Researcher: The target is thymidylate synthase from Lactobacillaceae.

Target sequence: MQNYKTIAKTGSHEKDIKKSRFIAHIAQTFSEDEAKDFIQKIREQESGATHNCTAFIVMENVKIERMSDDGEPSGTAGSPILNVLQQQDLLNVTVVVTRYFGGIKLGAGGLIRAYSSTTAEAVKEIGLVENRIQQGYELAIPYHMFDKFDNYAQKEKINLEDKQFSTDVKCQIFLDLDSANQTVQNIKDLFQNQITLKETEKTYKQVPIEAN

Starting minibinder: DDFAEMILRALEEEVKDNPEARKFLARILRVAERAGMSKGDAARLALYLIDGFLEGGDIDEIERFLEEVRRRAQ

Predicted structure:
């Protein structure tokens, strides 16, 4: 598991180029099957379109990258779309760019620009998130240390979740994986090893970021 | 690498009947080469600049940008 960038939400973006209408449809997808399902959904929705060109990058066990020109000249649609995803280092994204032909031919350079720009504008409009891996911990905090720990957590912006009060205070925290070990060591040092920390499952936390 | 080559082929076809655009494309590629740009970066630069040239963009601004790329290569 690694931190990764992806699109913030499912969405679409439309632009006209030389009387053709281009519509980028973008979704998060987490497998090749999900990518294919999204592609099929858009093909049915846009069944009257001249082309429904596609690209996706998904991480299952390995990274899978696929693209399709769907009747456009070879290399003029799928590769431009895929290149946008690659250049922004995106993962778990499927794009379908629908074209309604408007009667003016664009040539290969024009097609590459159209598919690239429509995809890039869609990504920018929809926005990006970073999925950051967090390590979970179950804490057991003696009552005499709880106020000091709560103040420390507030200061360090660590959320204490699911607080339960019994013979001690039990709660859950989630730390960014990159710094989790250091933060755990800081807690141990500051509280004289009197706070028990037990590792739990890793999770993802989404953090909004700027599109390039 | 294959994407870059496809772009370059598409651009050459796009400009084949326009002598000024052909000269400009050749200049862009020479400047990119001297700047040590990768083939991919050079192709994307050319794709961007040729579009501006063909769409009637500000030629002086495009030339200024290309000259800055050339200067930084030194």
């Amino acid at each position: 598991m690694q931190n990764y960038k992806t699109i913030a939400k499912t969405g679409s973006h439309e632009k006209d180029i030389k009387k053709s209408r281009f519509i980028a449809h973008i979704a998060q997808t987490f497998s090749e099957d999900e990518a294919k399902d999204f592609i099929q959904k858009i093909r049915e929705q846009e069944s009257g379109a001249t082309h429904n060109c596609t690209a996706f990058i998904v991480m299952e066990n390995v990274k899978i990258e696929r693209m399709s020109d769907d009747g456009e000249p070879s290399g003029t649609a799928g590769s431009p779309i895929l290149n946008v995803l690659q250049q922004q280092d995106l993962l778990n994204v499927t794009v379908v760019v629908t074209r309604y032909f408007g009667g003016i031919k664009l040539g290969a350079g024009g097609l590459i620009r159209a598919y690239s720009s429509t995809t890039a504008e869609a990504v920018k409009e929809i926005g990006l998130v970073e999925n950051r891996i967090q390590q979970g911990y179950e804490l057991a905090i003696p009552y005499h240390m709880f106020d000091k720990f709560d103040n420390y957590a507030q200061k360090e912006k660590i959320n204490l979740e699911d607080k339960q009060f019994s013979t001690d205070v039990k709660c859950q925290i989630f730390l960014d994986l990159d710094s989790a070990n250091q933060t755990v060591q800081n807690i141990k040092d500051l509280f004289q090893n009197q706070i028990t920390l037990k590792e739990t499952e890793k999770t993802y936390k989404q953090v909004p970021i700027e599109a390039n | 690498d294959d994407f870059a080559e496809m772009i370059l082929r598409a651009l050459e076809e796009e400009v084949k009947d326009n002598p000024e655009a052909r000269k400009f494309l050749a200049r862009i590629l020479r400047v990119a080469e001297r700047a040590g740009m990768s083939k991919g970066d050079a192709a994307r630069l050319a794709l961007y600049l040729i579009d501006g040239f063909l769409e009637g963009g500000d030629i002086d601004e495009i030339e200024r940008f290309l000259e800055e790329v050339r200067r930084r290569a030194q």

Modeller: All structures and effects discussed here come from computation, not experiment.

Researcher: What does L47->D do in the binder's third helix?

Modeller: It is predicted to destabilize the complex severely. L47 lies against the target's I112 and R113, with a backbone hydrogen bond to R113, whereas the variant has no reliable placement. A short, charged side chain is probably a poor cover for I112.

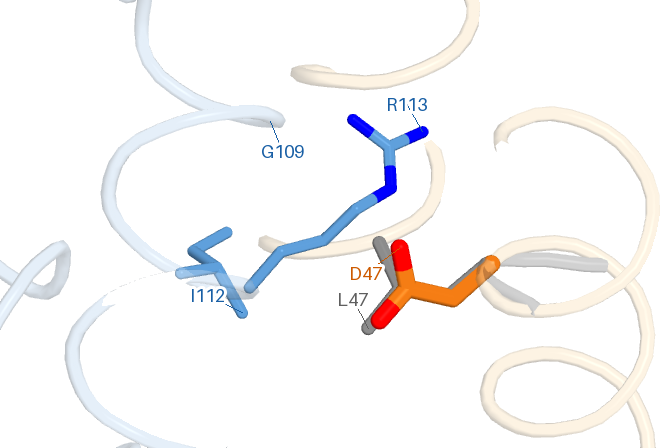
L47->D overlaid on the earlier pose near I112 and R113, with the old side chain gray, the new one orange and target residues blue. In every panel, a dashed line is a polar contact in that particular model; the text follows the consensus of the predictions, so the two can differ.

Researcher: And F3->V with A10->G, in the first helix?

Modeller: The pair scores far below the starting design. Binder F3 rests on target S79, P80 and N83, and A10 on target A108; afterwards the binder's position is uncertain. Both substitutions remove nonpolar surface, and glycine can loosen a helix, so either could be responsible.

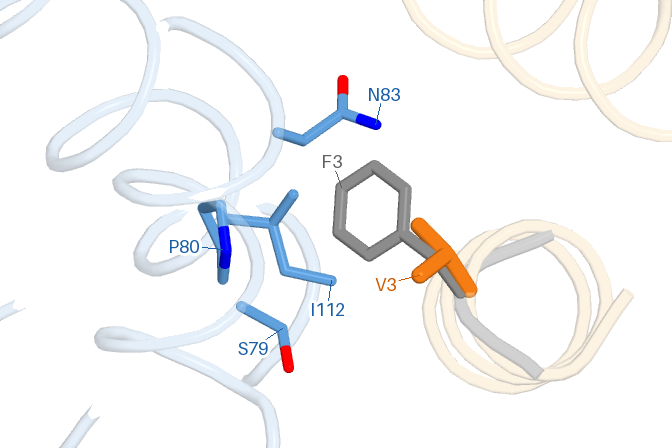
F3->V overlaid on the earlier pose near target S79, P80 and N83.

Researcher: What about F3->Y with F65->K, in the fourth helix?

Modeller: The predicted effect is positive, and this becomes the current lead. Y3 keeps the aromatic ring's contacts and also reaches target I112. Neither residue at 65 touches the target steadily, which points toward Y3, though the substitutions are not separated.

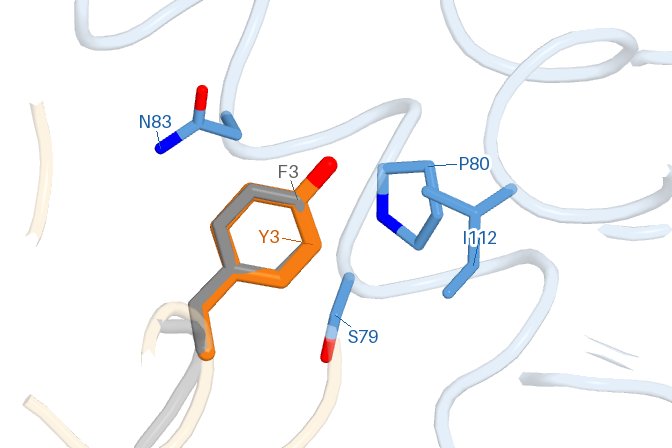
F3->Y beside target S79, P80, N83 and I112.

Researcher: How does N18->D, in a loop, fare with R44->K in the third helix?

Modeller: It underperforms badly in silico. Binder position 18 has no stable target contact either way. R44 leans on target Q87, which K44 only grazes, while L47 gains target G109. Arginine's broad tip may suit Q87 better, but these modest changes don't fully explain the drop.

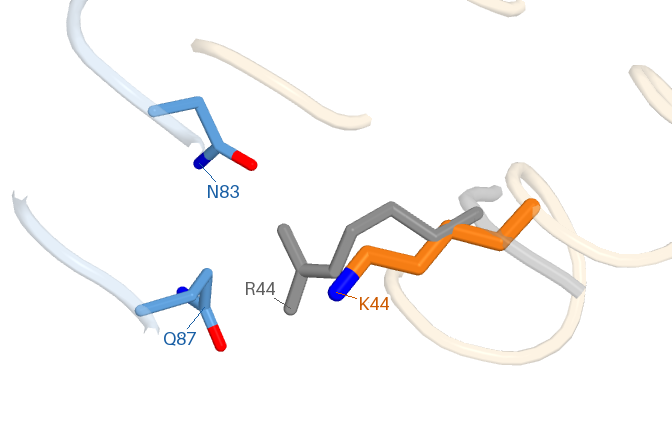
R44->K beside target N83 and Q87.

Researcher: What happens with L47->Q?

Modeller: It is predicted to diminish binding sharply. Leucine's fit against target I112 and R113 gives way to an unresolved pose, suggesting that a polar amide substitutes poorly in this arrangement.

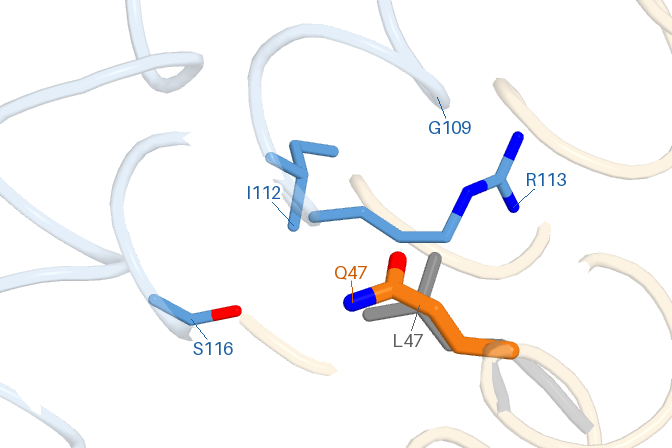
L47->Q overlaid on the earlier pose near target I112 and R113.

Researcher: And R44->K together with L47->Q?

Modeller: That scores far below the current lead. The residues facing target Q87, I112 and R113 change together, and no dependable pose emerges. L47->Q alone already has this effect, so lysine offers no rescue.

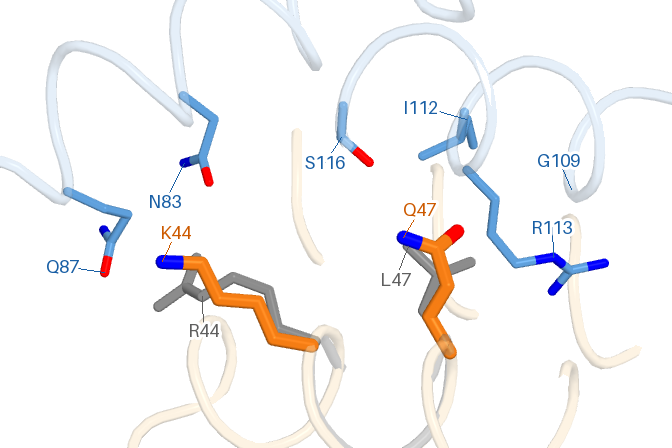
R44->K and L47->Q overlaid on the earlier pose near target Q87, I112 and R113.

Researcher: What of E14->K, in the first helix, with L47->I?

Modeller: The predicted effect is strongly negative, with no trustworthy placement. Binder E14 forms a salt bridge with target R113, which lysine would be expected to repel. Isoleucine's branching could also disturb the fit against target I112.

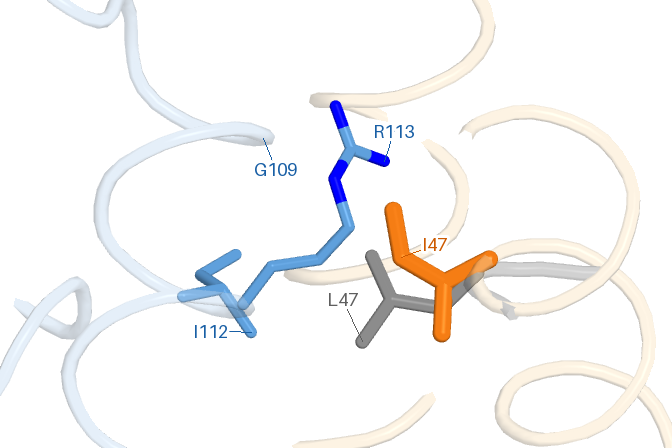
L47->I overlaid on the earlier pose near target I112 and R113.

Researcher: How about E14->F with E55->D, in the third helix?

Modeller: They are predicted to destabilize the complex greatly. E14 pairs with target R113 and E55 with target K18, but the variant's pose is unclear. Phenylalanine cannot form a salt bridge, and aspartate may be too short for its partner.

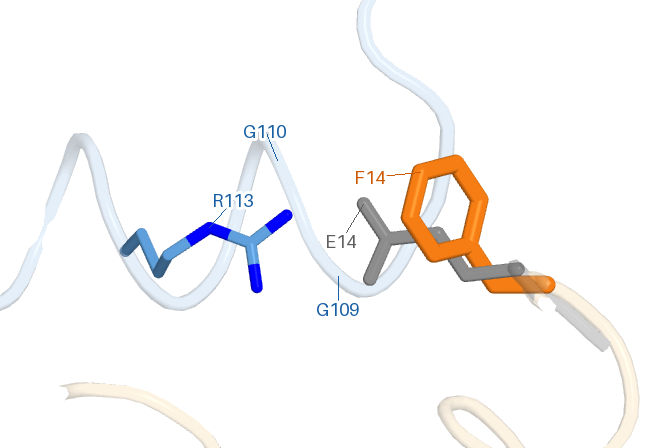
E14->F overlaid on the earlier pose near target G109, G110 and R113.

Researcher: What does D51->F do in the third helix?

Modeller: It is predicted to boost binding greatly and becomes the current lead. D51 forms a salt bridge with target R113; F51 instead lies against both R113 and target I112. Covering this patch with a ring seems worth more than the charge pair.

The binder also shifts. Y3 leaves target P80 and N83 to rest on G75 and hydrogen-bond to its backbone. R44 gains a backbone hydrogen bond with target N83, and A10 loses target A108.

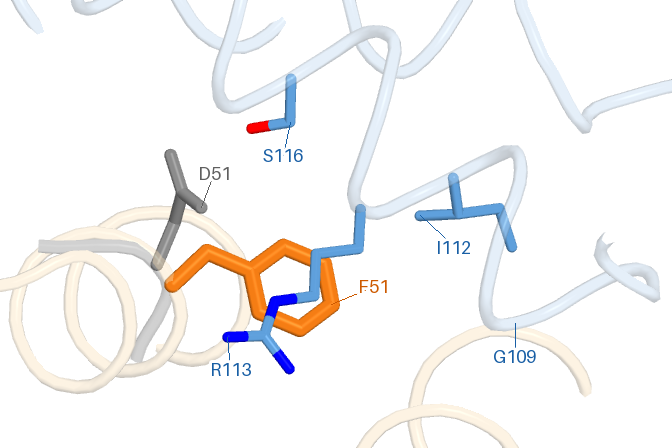
D51->F near target I112, R113 and S116, with the old binder overlaid on the new pose.

Researcher: And M6->F with E14->D, both in the first helix?

Modeller: The variant scores far below the current lead. Binder M6 touches target G75, T76 and I112, and F6 trades G75 for A108. D14 keeps the salt bridge to target R113, but F51 moves from target I112 and R113 to S117 and A120, and binder Y48 loses its hydrogen bond to target Q88. The shorter acid may pull the interface out of register.

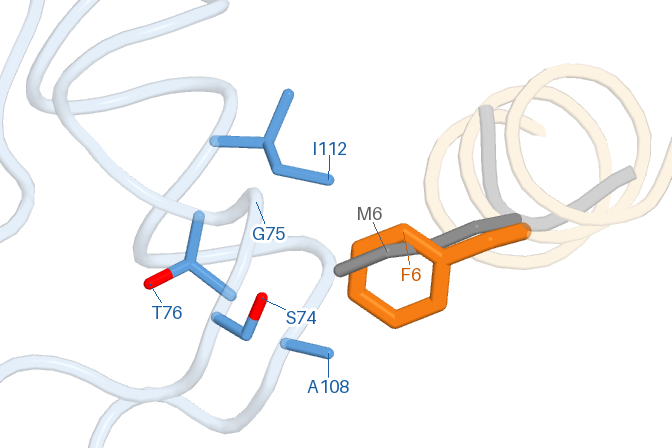
M6->F beside target G75, T76, A108 and I112.

Researcher: What about M6->F with L47->Q?

Modeller: This outperforms the current lead in silico and replaces it. F6 again covers target T76, A108 and I112, which casts suspicion on D14 in the previous variant. L47 now touches only target I112, while Q47 also reaches P80 and N83. E14 gains a hydrogen bond to the backbone of target G110.

Glutamine may be acceptable now because F51 covers I112 and the pose has moved, although its effect cannot be separated from that of F6.

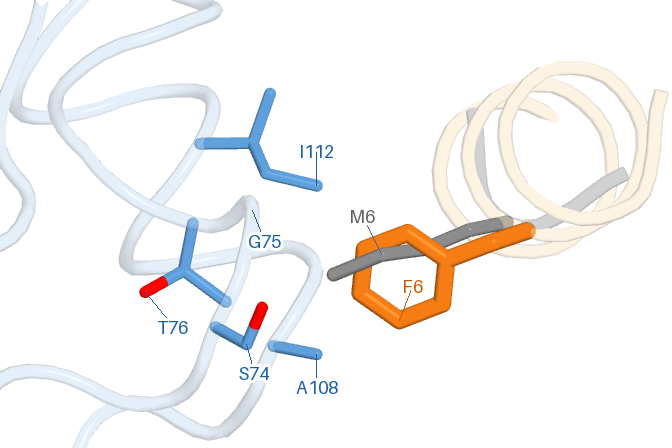
M6->F, from the variant with L47->Q, beside target T76, A108 and I112.

Researcher: How does Y48->W fare in the third helix?

Modeller: It scores about level, so Y48 stays. Both rings sit on target V84, Q87 and Q88. Tryptophan adds A120 but gives up the hydrogen bond to Q88. Binder Q47 also loses target P80, and K65 loses the hydrogen bonds it makes to target Q87 in the current lead. Gains and losses apparently cancel.

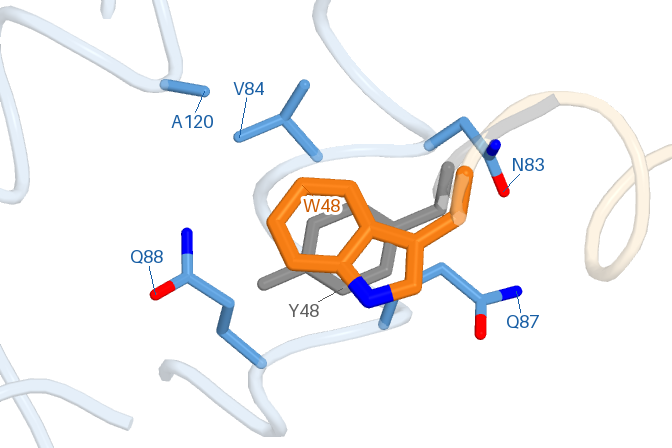
Y48->W beside target V84, Q87, Q88 and A120.

Researcher: And the charge swap E55->K with K65->E?

Modeller: It is predicted to diminish binding severely. Binder E55 now forms salt bridges with target K15 and R113, so K55 puts positive charge beside positive charge. E65 drops lysine's contact with target Q87. F51 loses target S116 and binder L54 loses R113, while Q47 gains a hydrogen bond to S116. Repulsion is a plausible cause, though both substitutions remove contacts.

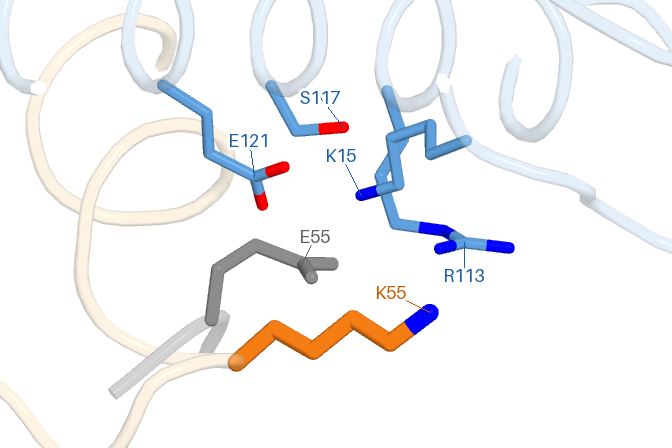
E55->K beside target K15, R113, S117 and E121.

Researcher: What about F51->L with L54->I, in the third helix?

Modeller: The predicted effect is roughly neutral, and the current lead stays. L51 keeps target I112 and R113 but not S116. I54 touches R113 as leucine does, and E55 adds packing there. Position 51 seems to need nonpolar bulk more than a ring specifically.

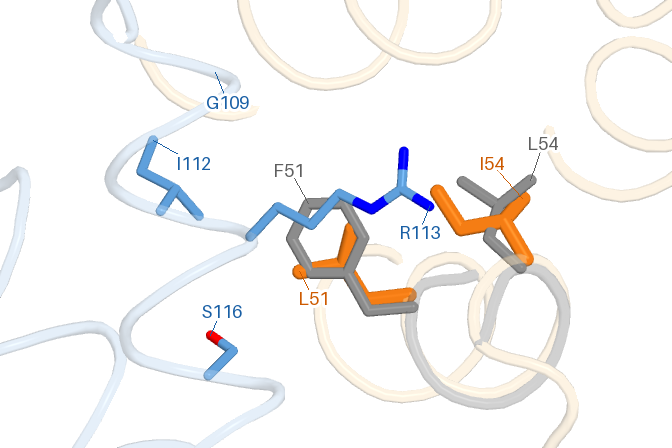
F51->L and L54->I beside target I112, R113 and S116.

Researcher: And F6->Y?

Modeller: It performs about the same in silico, so F6 stays. Y6 retains target T76 and A108 but loses I112, perhaps at little cost because other binder residues cover it.

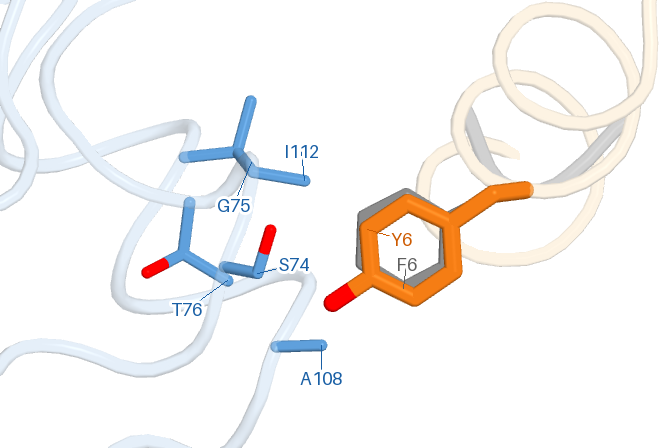
F6->Y beside target T76, A108 and I112.

Researcher: Which design is best overall?

Modeller: The one carrying F3->Y, M6->F, L47->Q, D51->F and F65->K. It scores far above the start, with a confidently predicted interface.

Final sequence: DDYAEFILRALEEEVKDNPEARKFLARILRVAERAGMSKGDAARLAQYLIFGFLEGGDIDEIERKLEEVRRRAQ

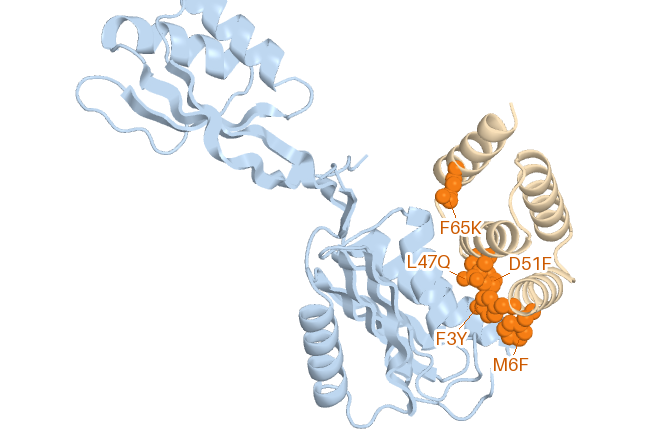
The final complex, with the target pale blue, the binder pale orange and side chains that differ from the start as orange spheres.

Researcher: What does this target want from a binder?

Modeller: The predictions favor nonpolar cover over target I112 and R113, supplied by binder F6, I7, L54 and a phenylalanine or leucine at 51. They favor glutamates at 14 and 55, facing target R113 and, for 55, K15. Around this center, Y3 reaches the backbone of target G75, an aromatic at 48 covers V84, Q87 and Q88, and R44 and K65 meet N83 and Q87 respectively.

Position 47 depends on context: leucine suits the original pose, while glutamine works alongside F6 and F51. The predictions argue against aspartate at 47 or 51. Judging from paired substitutions, they also discourage shrinking position 3, lysine at 44, and shortening or reversing the acids at 14 and 55.